# A nanobody against tubulin-specific chaperone A

The starting design was a 115-residue nanobody that lay across a helical face and the N-terminal loop of its target, tubulin-specific chaperone A from Porphyridium purpureum. Every structure and outcome described here was computed, and none was measured.

Target sequence: MAAITARDLKIQTDVVRRLCKELDSYKSELHAHEEKVKQLSAEGEDEARLRQWSNVIEETRNMIPSTEARLSEAVSKLEDTLALAQTSSSSEMQKQIVETENVLERAK

Starting nanobody, numbered sequentially rather than by an antibody scheme: EVQLVESGGGLVQTGDSLRLSCAASGSSLIPQLMAWFRQAPGKQRELVARVIIGEPPAYADFAKVRFTISRDTAKQTVYLQMSSLRPEDTAVYYCAVPKGGEIYWGQGTQVTVSS

Backbone model:
């Protein structure tokens, strides 16, 4: 078994991909909720319901910094592992490297 | 920048043990990944072992029975304990730290195993 494999790189690549998707989801959800609250407030929506929405927005907003920190750590680890993986001549590894580079570009 | 200093190489006999050390400095961040490579005369540099913080170490097939990589995080040092050395282990051993899309290398330490 080699000291670094395509599977090692794939596992870390998938972690970054998942965190990117999670972050995008929180940001999209936050934006949609903020727009909905603006609409409801302009229409004279009940204050108790607007407060309920405010609580949902705050919960979603709070997930973003922690997810960004986890993503940053995962990206740093993946970049270091990728540099080491590039010393491999395996064709399986080269295919994974291309996938990994694409994921890292999207995570920027 | 990361600066790496290897030590512990030398001339030994078949069956002997050696412990290589590599101290990392010059960066405010603790390296996540440290590795050992070796390059025998006329051959390409090859990965021997690597360690990532929070993960078990991994080895090339030729090394996994006879060599042990470890790290001392407080000293930012990585070690390679080599046991049952053979003439084919004769090589320059290099410490490596991947960081920022590059690999930083030490100058190497010579290990020579005589029959």
């Amino acid at each position: 078994m080699a000291a670094i494999t395509a599977r090692d790189l794939k596992i870390q690549t998938d972690v970054v991909r998942r965190l990117c998707k999670e972050l995008d989801s929180y940001k999209s959800e936050l934006h949609a909720h903020e727009e909905k609250v603006k609409q409801l407030s302009a229409e004279g929506e009940d204050e108790a319901r607007l407060r309920q929405w405010s609580n949902v927005i705050e919960e979603t907003r709070n997930m973003i910094p922690s997810t960004e920190a986890r993503l940053s750590e995962a990206v740093s680890k993946l970049e270091d592992t990728l540099a080491l993986a590039q010393t491999s001549s395996s064709s399986e590894m080269q295919k994974q490297i291309v996938e990994t580079e694409n994921v890292l570009e999207r995570a920027k | 920048e990361v600066q790496l200093v290897e030590s512990g190489g030398g001339l030994v006999q078949t069956g002997d043990s050696l412990r290589l050390s590599c101290a990392a400095s010059g960066s405010s961040l603790i390296p996540q990944l440290m590795a050992w490579f070796r390059q025998a005369p006329g051959k390409q540099r090859e990965l021997v072992a690597r360690v990532i913080i929070g993960e078990p170490p991994a080895y090339a097939d030729f090394a996994k029975v006879r060599f042990t990589i470890s790290r001392d995080t407080a000293k930012q040092t990585v070690y390679l304990q080599m046991s049952s050395l053979r003439p084919e282990d004769t090589a320059v051993y290099y410490c490596a730290v991947p960081k920022g899309g590059e690999i930083y290398w030490g100058q190497g330490t010579q290990v020579t195993v005589s029959s």

The binder's L33, F37, L47 and R50 gathered around the target's L84, while L47, R50, A58 and D61 held the target's N-terminal loop. Along the helix, binder Q32 and E55 met target S76 and K77, and binder P98 and I103 rested on target D80 and A83.

Each trial made substitutions in the binder and was compared with the parent sequence, the best design up to that point.

## CDR2 and the target's N-terminus

Trial 1 combined R50Q and E102D. R50 had formed a salt bridge with target D8, hydrogen-bonded to the backbone of A3 and packed against A3 and L84, while E102 only grazed A83. Computed binding went down sharply, and the variant could not be placed reliably. Glutamine is shorter than arginine and uncharged, so losing the salt bridge was a plausible cause, although E102D may have contributed.

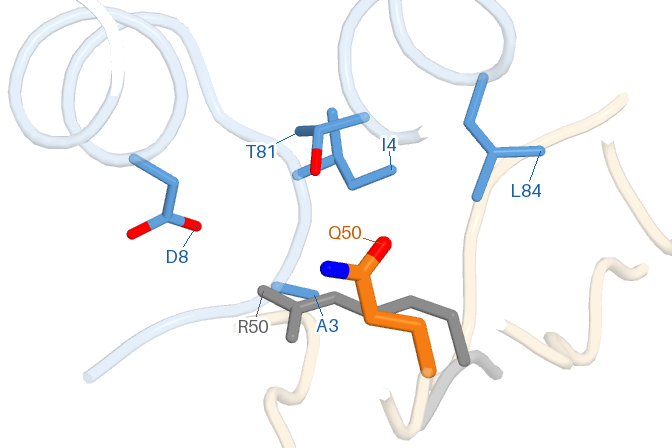
R50Q beside target A3, I4, D8, T81 and L84, with the old side chain gray, the new one orange and target residues blue. The close-ups each come from a single predicted structure, whose polar contacts are dashed; some don't hold up in repeat predictions, and the text doesn't count them.

Trial 2 made A58I and Y59W. A58 had sat against target A3, and Y59 had brushed M1, A2 and A3. The pair was predicted to be very harmful, and no dependable pose emerged. Both side chains grew, which may have crowded the target's N-terminal loop.

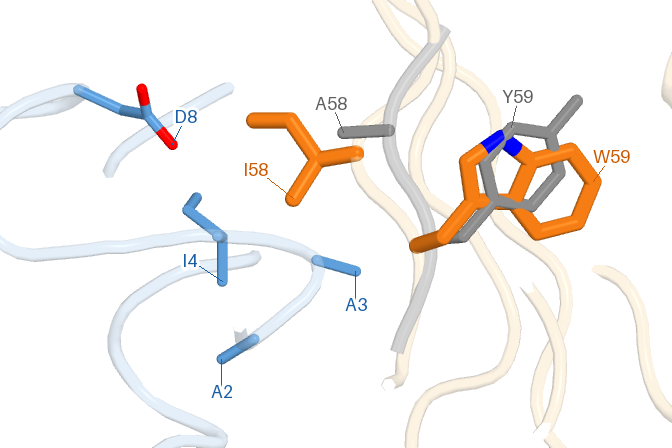
A58I and Y59W overlaid on the parent's pose, near target A2, A3, I4 and D8.

## CDR1 and CDR3 along the helix

In trial 3, Q32S accompanied E102W. Q32 had hydrogen-bonded to target S76 and leaned on K77, whereas E102 hardly reached A83. This variant was inferior by the score. S32 kept only a faint contact with target D80, and W102 gained nothing on A83. Serine was probably too short to do glutamine's job.

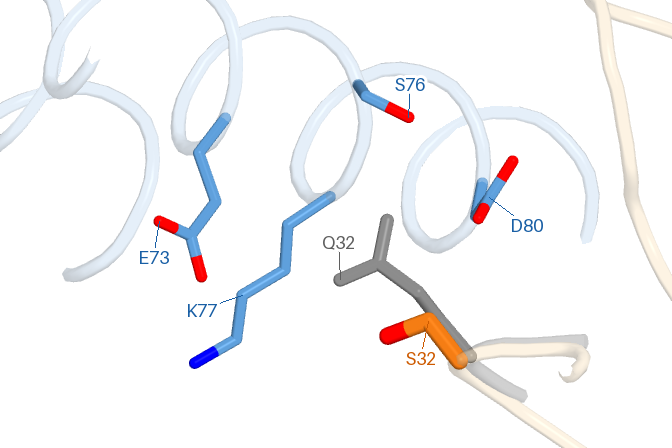
Q32S with target E73, S76, K77 and D80.

Trial 4 introduced P98K and I103L, replacing residues that packed against target D80 and A83, respectively. The substitutions were expected to hurt badly, and the model found no convincing complex. Lysine might seem a natural partner for D80, but proline also restrains the backbone, and CDR3 may have needed that restraint.

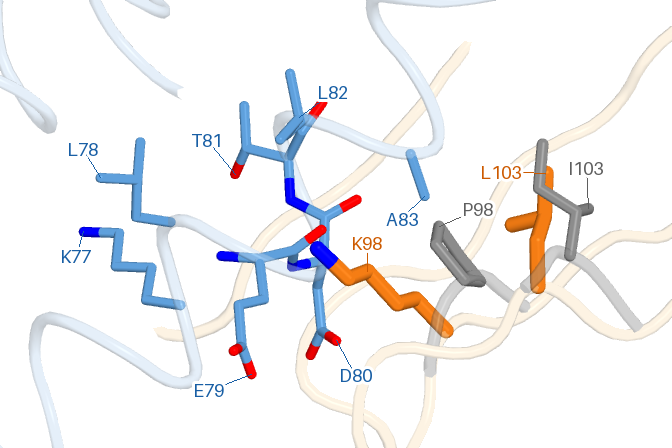
P98K and I103L overlaid on the parent's pose, along target K77 to A83.

Trial 5 changed three CDR3 residues with P98L, K99Y and G101T. P98 had rested on target D80, while K99 and G101 lay at the edge of contact with D80 and A83. Computed binding fell steeply, leaving the placement uncertain. Exchanging both a proline and a glycine could have reshaped the loop, though no single substitution could be blamed.

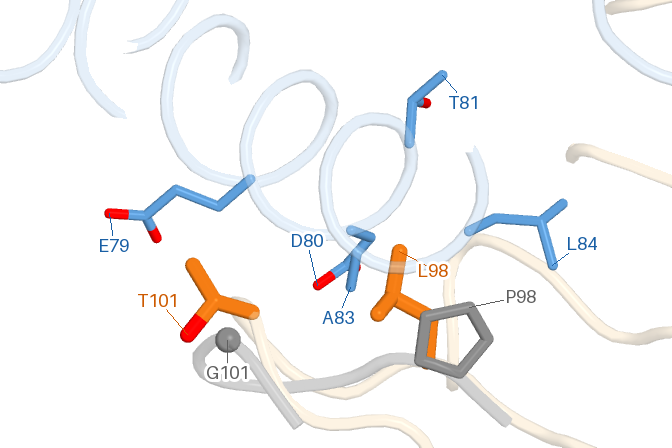
P98L and G101T overlaid on the parent's pose, with target E79, D80, T81, A83 and L84.

## Around the target's K77 and D80

Trial 6 paired L33I with I52E. L33 had packed against target L84, and I52 had skimmed Q12, K77 and T81. Together they were predicted to improve binding, and both entered the parent sequence. I33 reached target D80 as well as L84, while E52 stayed peripheral. Binder P98 and I103 gained packing on L84, and R50 on I4, although Q32 lost its hydrogen bond to S76 and L47 left L84. Isoleucine branches nearer the backbone than leucine and may have seated the helix better, but its effect was not separated from that of I52E.

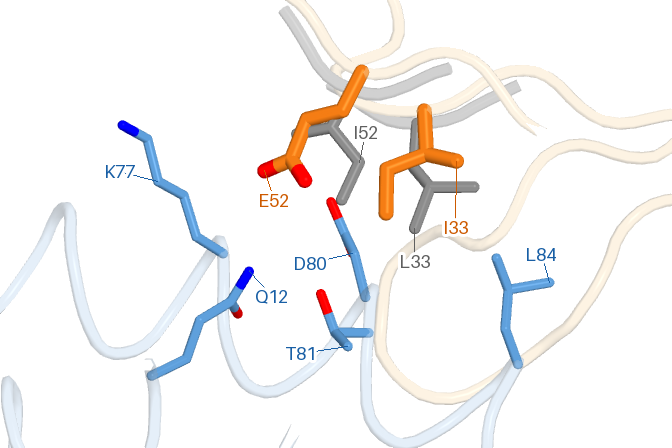
L33I and I52E with target Q12, K77, D80, T81 and L84.

Trial 7 tested Q32W and K99Y. Q32 now packed on target K77, and K99 lightly touched D80. The result was far inferior by the score. The nanobody adopted another pose, in which W32 grazed target M1 and Y99 had no stable partner. Either the added bulk or the loss of a positive charge near D80 might have dislodged it.

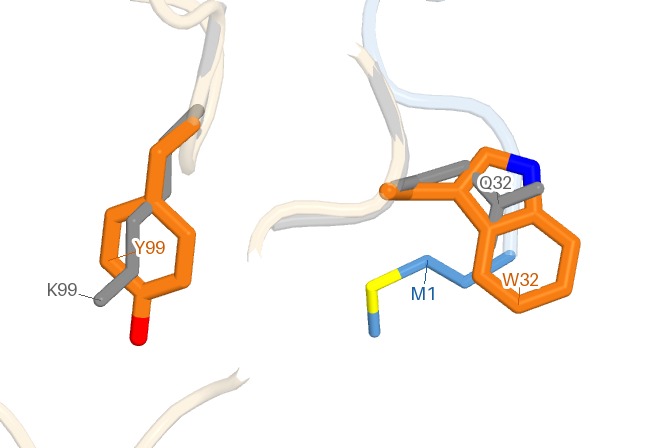
Q32W and K99Y near target M1, with the parent laid onto the variant's pose.

Trial 8 returned to those two residues, beside target K77 and D80, with Q32E and K99L. This combination was predicted to impair binding. The nanobody again sat differently, with E32 faintly touching target M1 and A3, and L99 near A3. The substitutions made the binder more negative, which probably suited a helix bearing E73, E79 and D80 poorly.

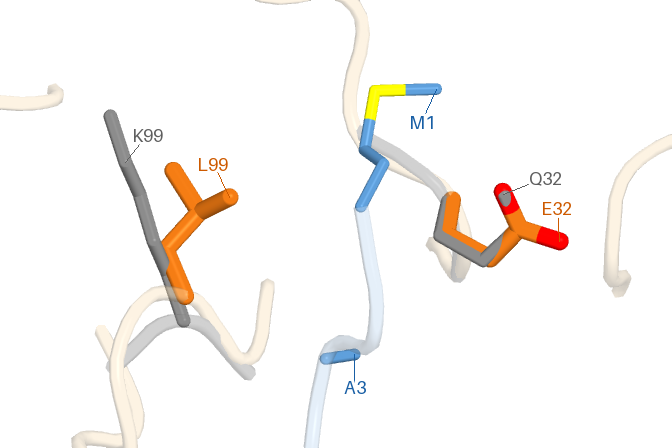
Q32E and K99L near target M1 and A3, with the parent laid onto the variant's pose.

Trial 9 brought together A58F and P98L. A58 was by then only just in contact with target A3, while P98 packed on D80 and L84. Computed binding dropped a long way, and no trustworthy pose was found. The result fitted limited room at position 58, a need for proline at 98, or both.

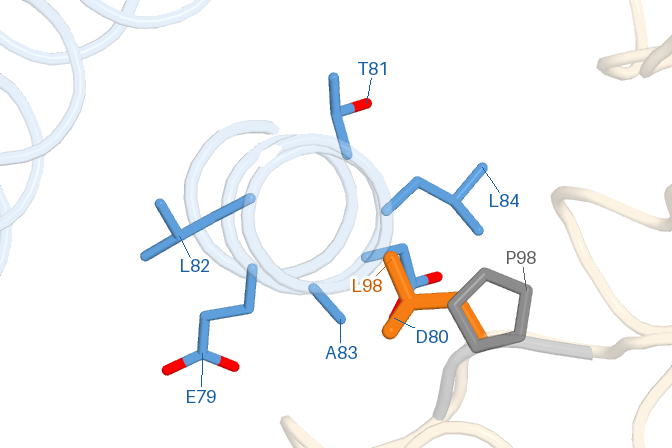
P98L overlaid on the parent's pose, along target E79 to L84.

Trial 10 made E52I and K99L. E52 had marginal contacts with target Q12 and K77, as K99 did with D80. The changes were expected to hurt greatly, and the binder's position was unresolved. Those faint contacts explained little, but I52 had been compatible with the starting pose, so suspicion fell more on losing the lysine.

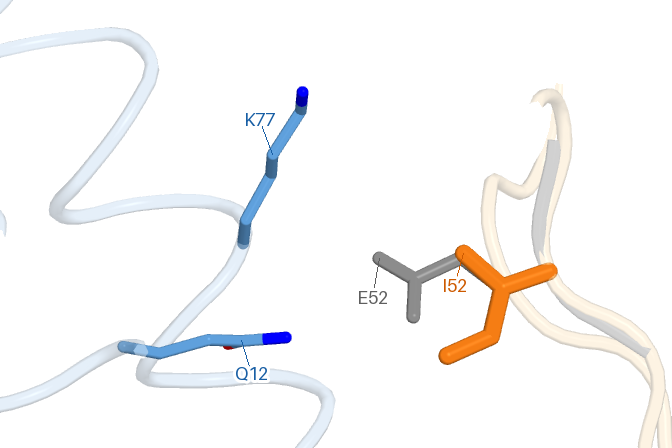
E52I overlaid on the parent's pose, with target Q12 and K77.

Trial 11 combined Q32W, E52I and G100R. Q32 had packed on target K77, E52 had skimmed Q12 and K77, and G100 had scarcely met D80. The trio was predicted to be helpful and was carried forward. W32 spread across target E73, S76, K77 and D80 and hydrogen-bonded to S76. R100 made a backbone hydrogen bond to D80, and I52 remained peripheral. Binder I33 traded L84 for T81, L47 regained L84, R50 traded I4 for A3, and P98 left D80.

Tryptophan offers a broad ring and a hydrogen-bond donor, which probably suited this polar stretch of helix. Q32W and E52I had each appeared in an unfavorable variant that also replaced K99, suggesting that the lysine mattered, although G100R could also have made the difference.

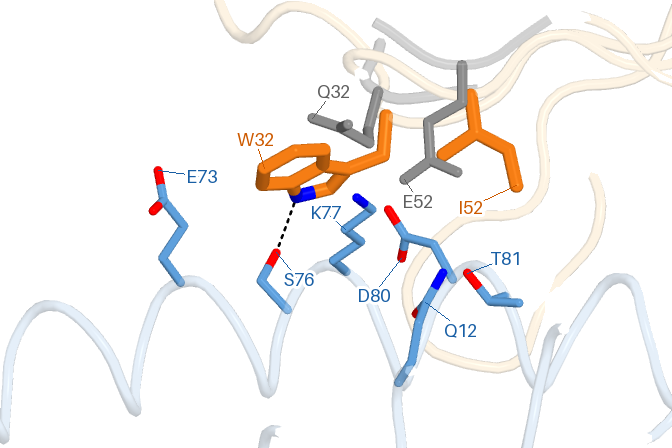
Q32W and E52I with target Q12, E73, S76, K77, D80 and T81.

## The rim of the interface and its anchors

Trial 12 made Y59V and I103S. Y59 had brushed target M1, A2 and A3, and I103 had packed against A83. Computed binding went up, and this variant became the parent sequence. V59 only grazed M1 and A3, and S103 only grazed A83. Elsewhere, binder K99 gained packing and a salt bridge with target D80, E55 packed on K77, and R100 gave up its backbone hydrogen bond to D80. The smaller side chains may have let neighboring charged residues settle against the helix.

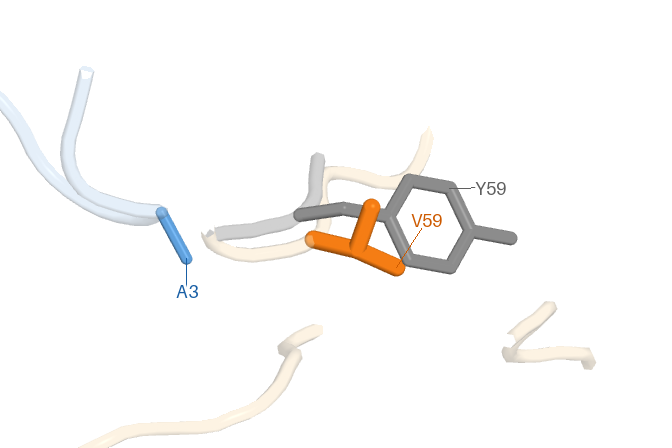
Y59V beside target A3.

Trial 13 tried I33L with S103D. I33 had packed on target D80 and T81, and S103 lay just within reach of A83. The pair was predicted to impair binding severely, with no credible pose. Aspartate added negative charge near an acidic surface, and leucine, though accommodated in the starting design, may have fitted the adjusted interface less well.

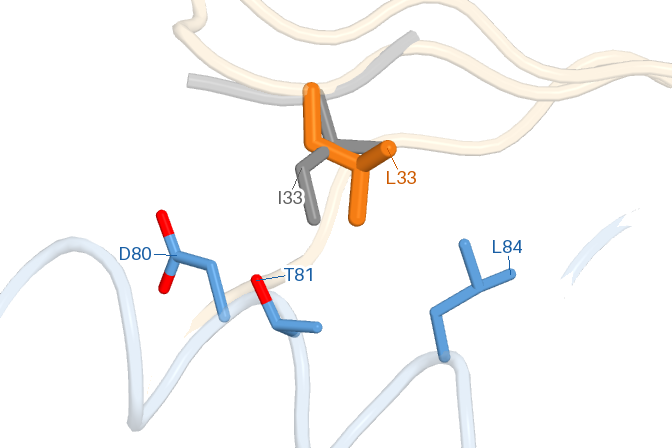
I33L overlaid on the parent's pose, with target D80, T81 and L84.

Trial 14 combined I33L, A58V and R100S. I33 rested on target D80 and T81, and A58 on A3. In this parent, R100 packed against E79 and L82 and formed a salt bridge with E79. By the score the variant was much inferior, and its placement was unreliable. Serine could supply neither arginine's reach nor its charge, but the other two substitutions were also plausible causes.

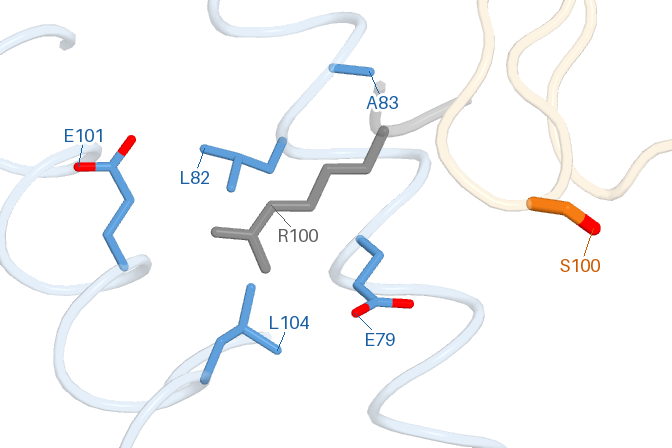
R100S overlaid on the parent's pose, with target E79, L82, A83, E101 and L104.

Trial 15 made K99R and R100V, replacing the salt-bridge partners of target D80 and E79. Computed binding went far down, and no pose was well supported. Valine could not pair with E79, and arginine at 99, while still positive, may have had the wrong geometry for D80.

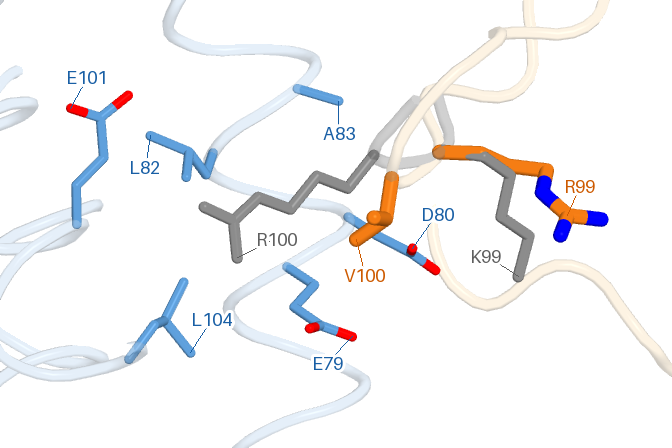
K99R and R100V overlaid on the parent's pose, with target E79, D80, L82, A83, E101 and L104.

Trial 16 introduced R50F, R100K and S103F. R50 had engaged target A3, D8 and L84, R100 had held E79 and L82, and S103 had skimmed A83. The set was predicted to be highly harmful, and the pose shifted. F50 packed on target A3, I4 and L84 without arginine's polar bonds, F103 packed on A83 and L84, and K100 hardly reached E79 and D80. Binder P98 regained D80, but W32 lost E73 and S76. Extra hydrophobic contact apparently did not compensate for the lost salt bridges and hydrogen bonds.

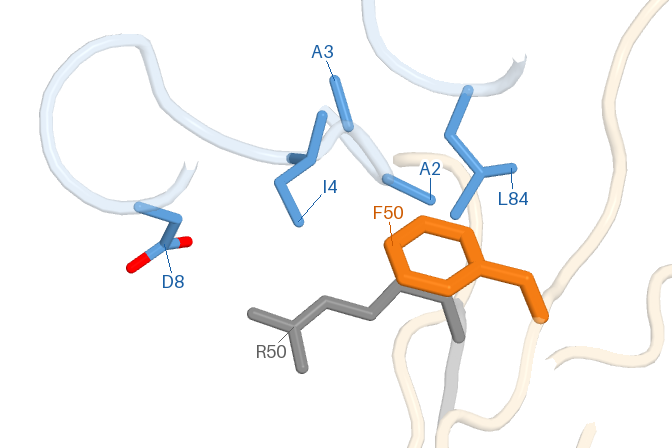
R50F with target A2, A3, I4, D8 and L84.

Trial 17 paired I33L with R100G. I33 had lain against target D80 and T81, and R100 against E79 and L82. These substitutions were expected to hurt considerably, and the model gave no firm placement. Both restored starting residues, so their suitability probably depended on the surrounding sequence. Glycine also left nothing to pair with E79.

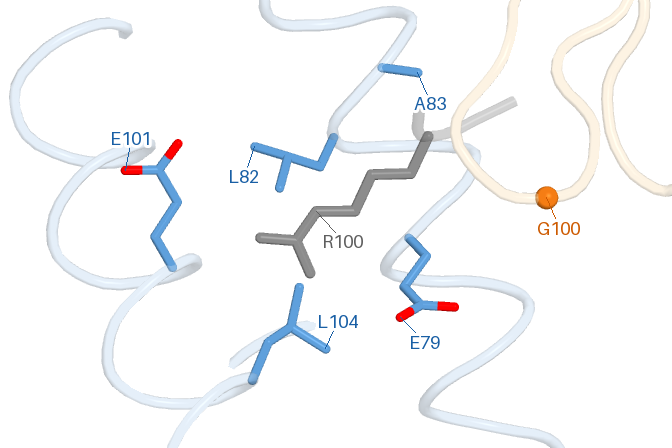
R100G overlaid on the parent's pose, with target E79, L82, A83, E101 and L104.

## The interface as a whole

The best design came from trial 12 and carried Q32W, L33I, Y59V, G100R and I103S, with position 52 back at isoleucine. It was far superior to the start by the score, and its interface was predicted with confidence.

Final nanobody: EVQLVESGGGLVQTGDSLRLSCAASGSSLIPWIMAWFRQAPGKQRELVARVIIGEPPAVADFAKVRFTISRDTAKQTVYLQMSSLRPEDTAVYYCAVPKRGESYWGQGTQVTVSS

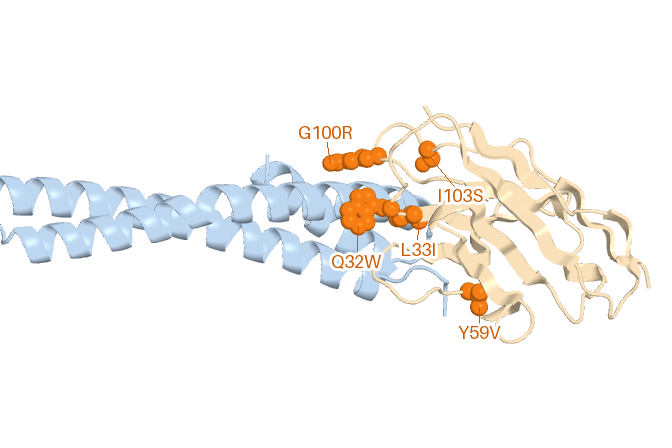
The whole final complex, with the target pale blue, the binder pale orange and side chains that differ from the start as orange spheres.

The predictions favored a hydrophobic center flanked by matched charges. Binder F37, L47, R50 and P98 covered target L84, and I33 rested on D80 and T81. Position 32 did well with a broad aromatic able to span E73 to D80 and hydrogen-bond to S76, provided the rest of the sequence supported that pose. Binder R50, K99 and R100 supplied long, positive side chains for target D8, D80 and E79, respectively, while E55 paired with K77 despite lying close to the like-charged D8. At the target's N-terminus, binder A58 sat against A3 and D61 hydrogen-bonded to M1.

The predictions also favored smaller residues at binder positions 59 and 103. They disfavored variants that enlarged A58, replaced P98, restored leucine at 33, or exchanged R50, K99 or R100, even for another positive residue. Because every trial changed several residues at once, these preferences were inferred from combinations and were not established position by position.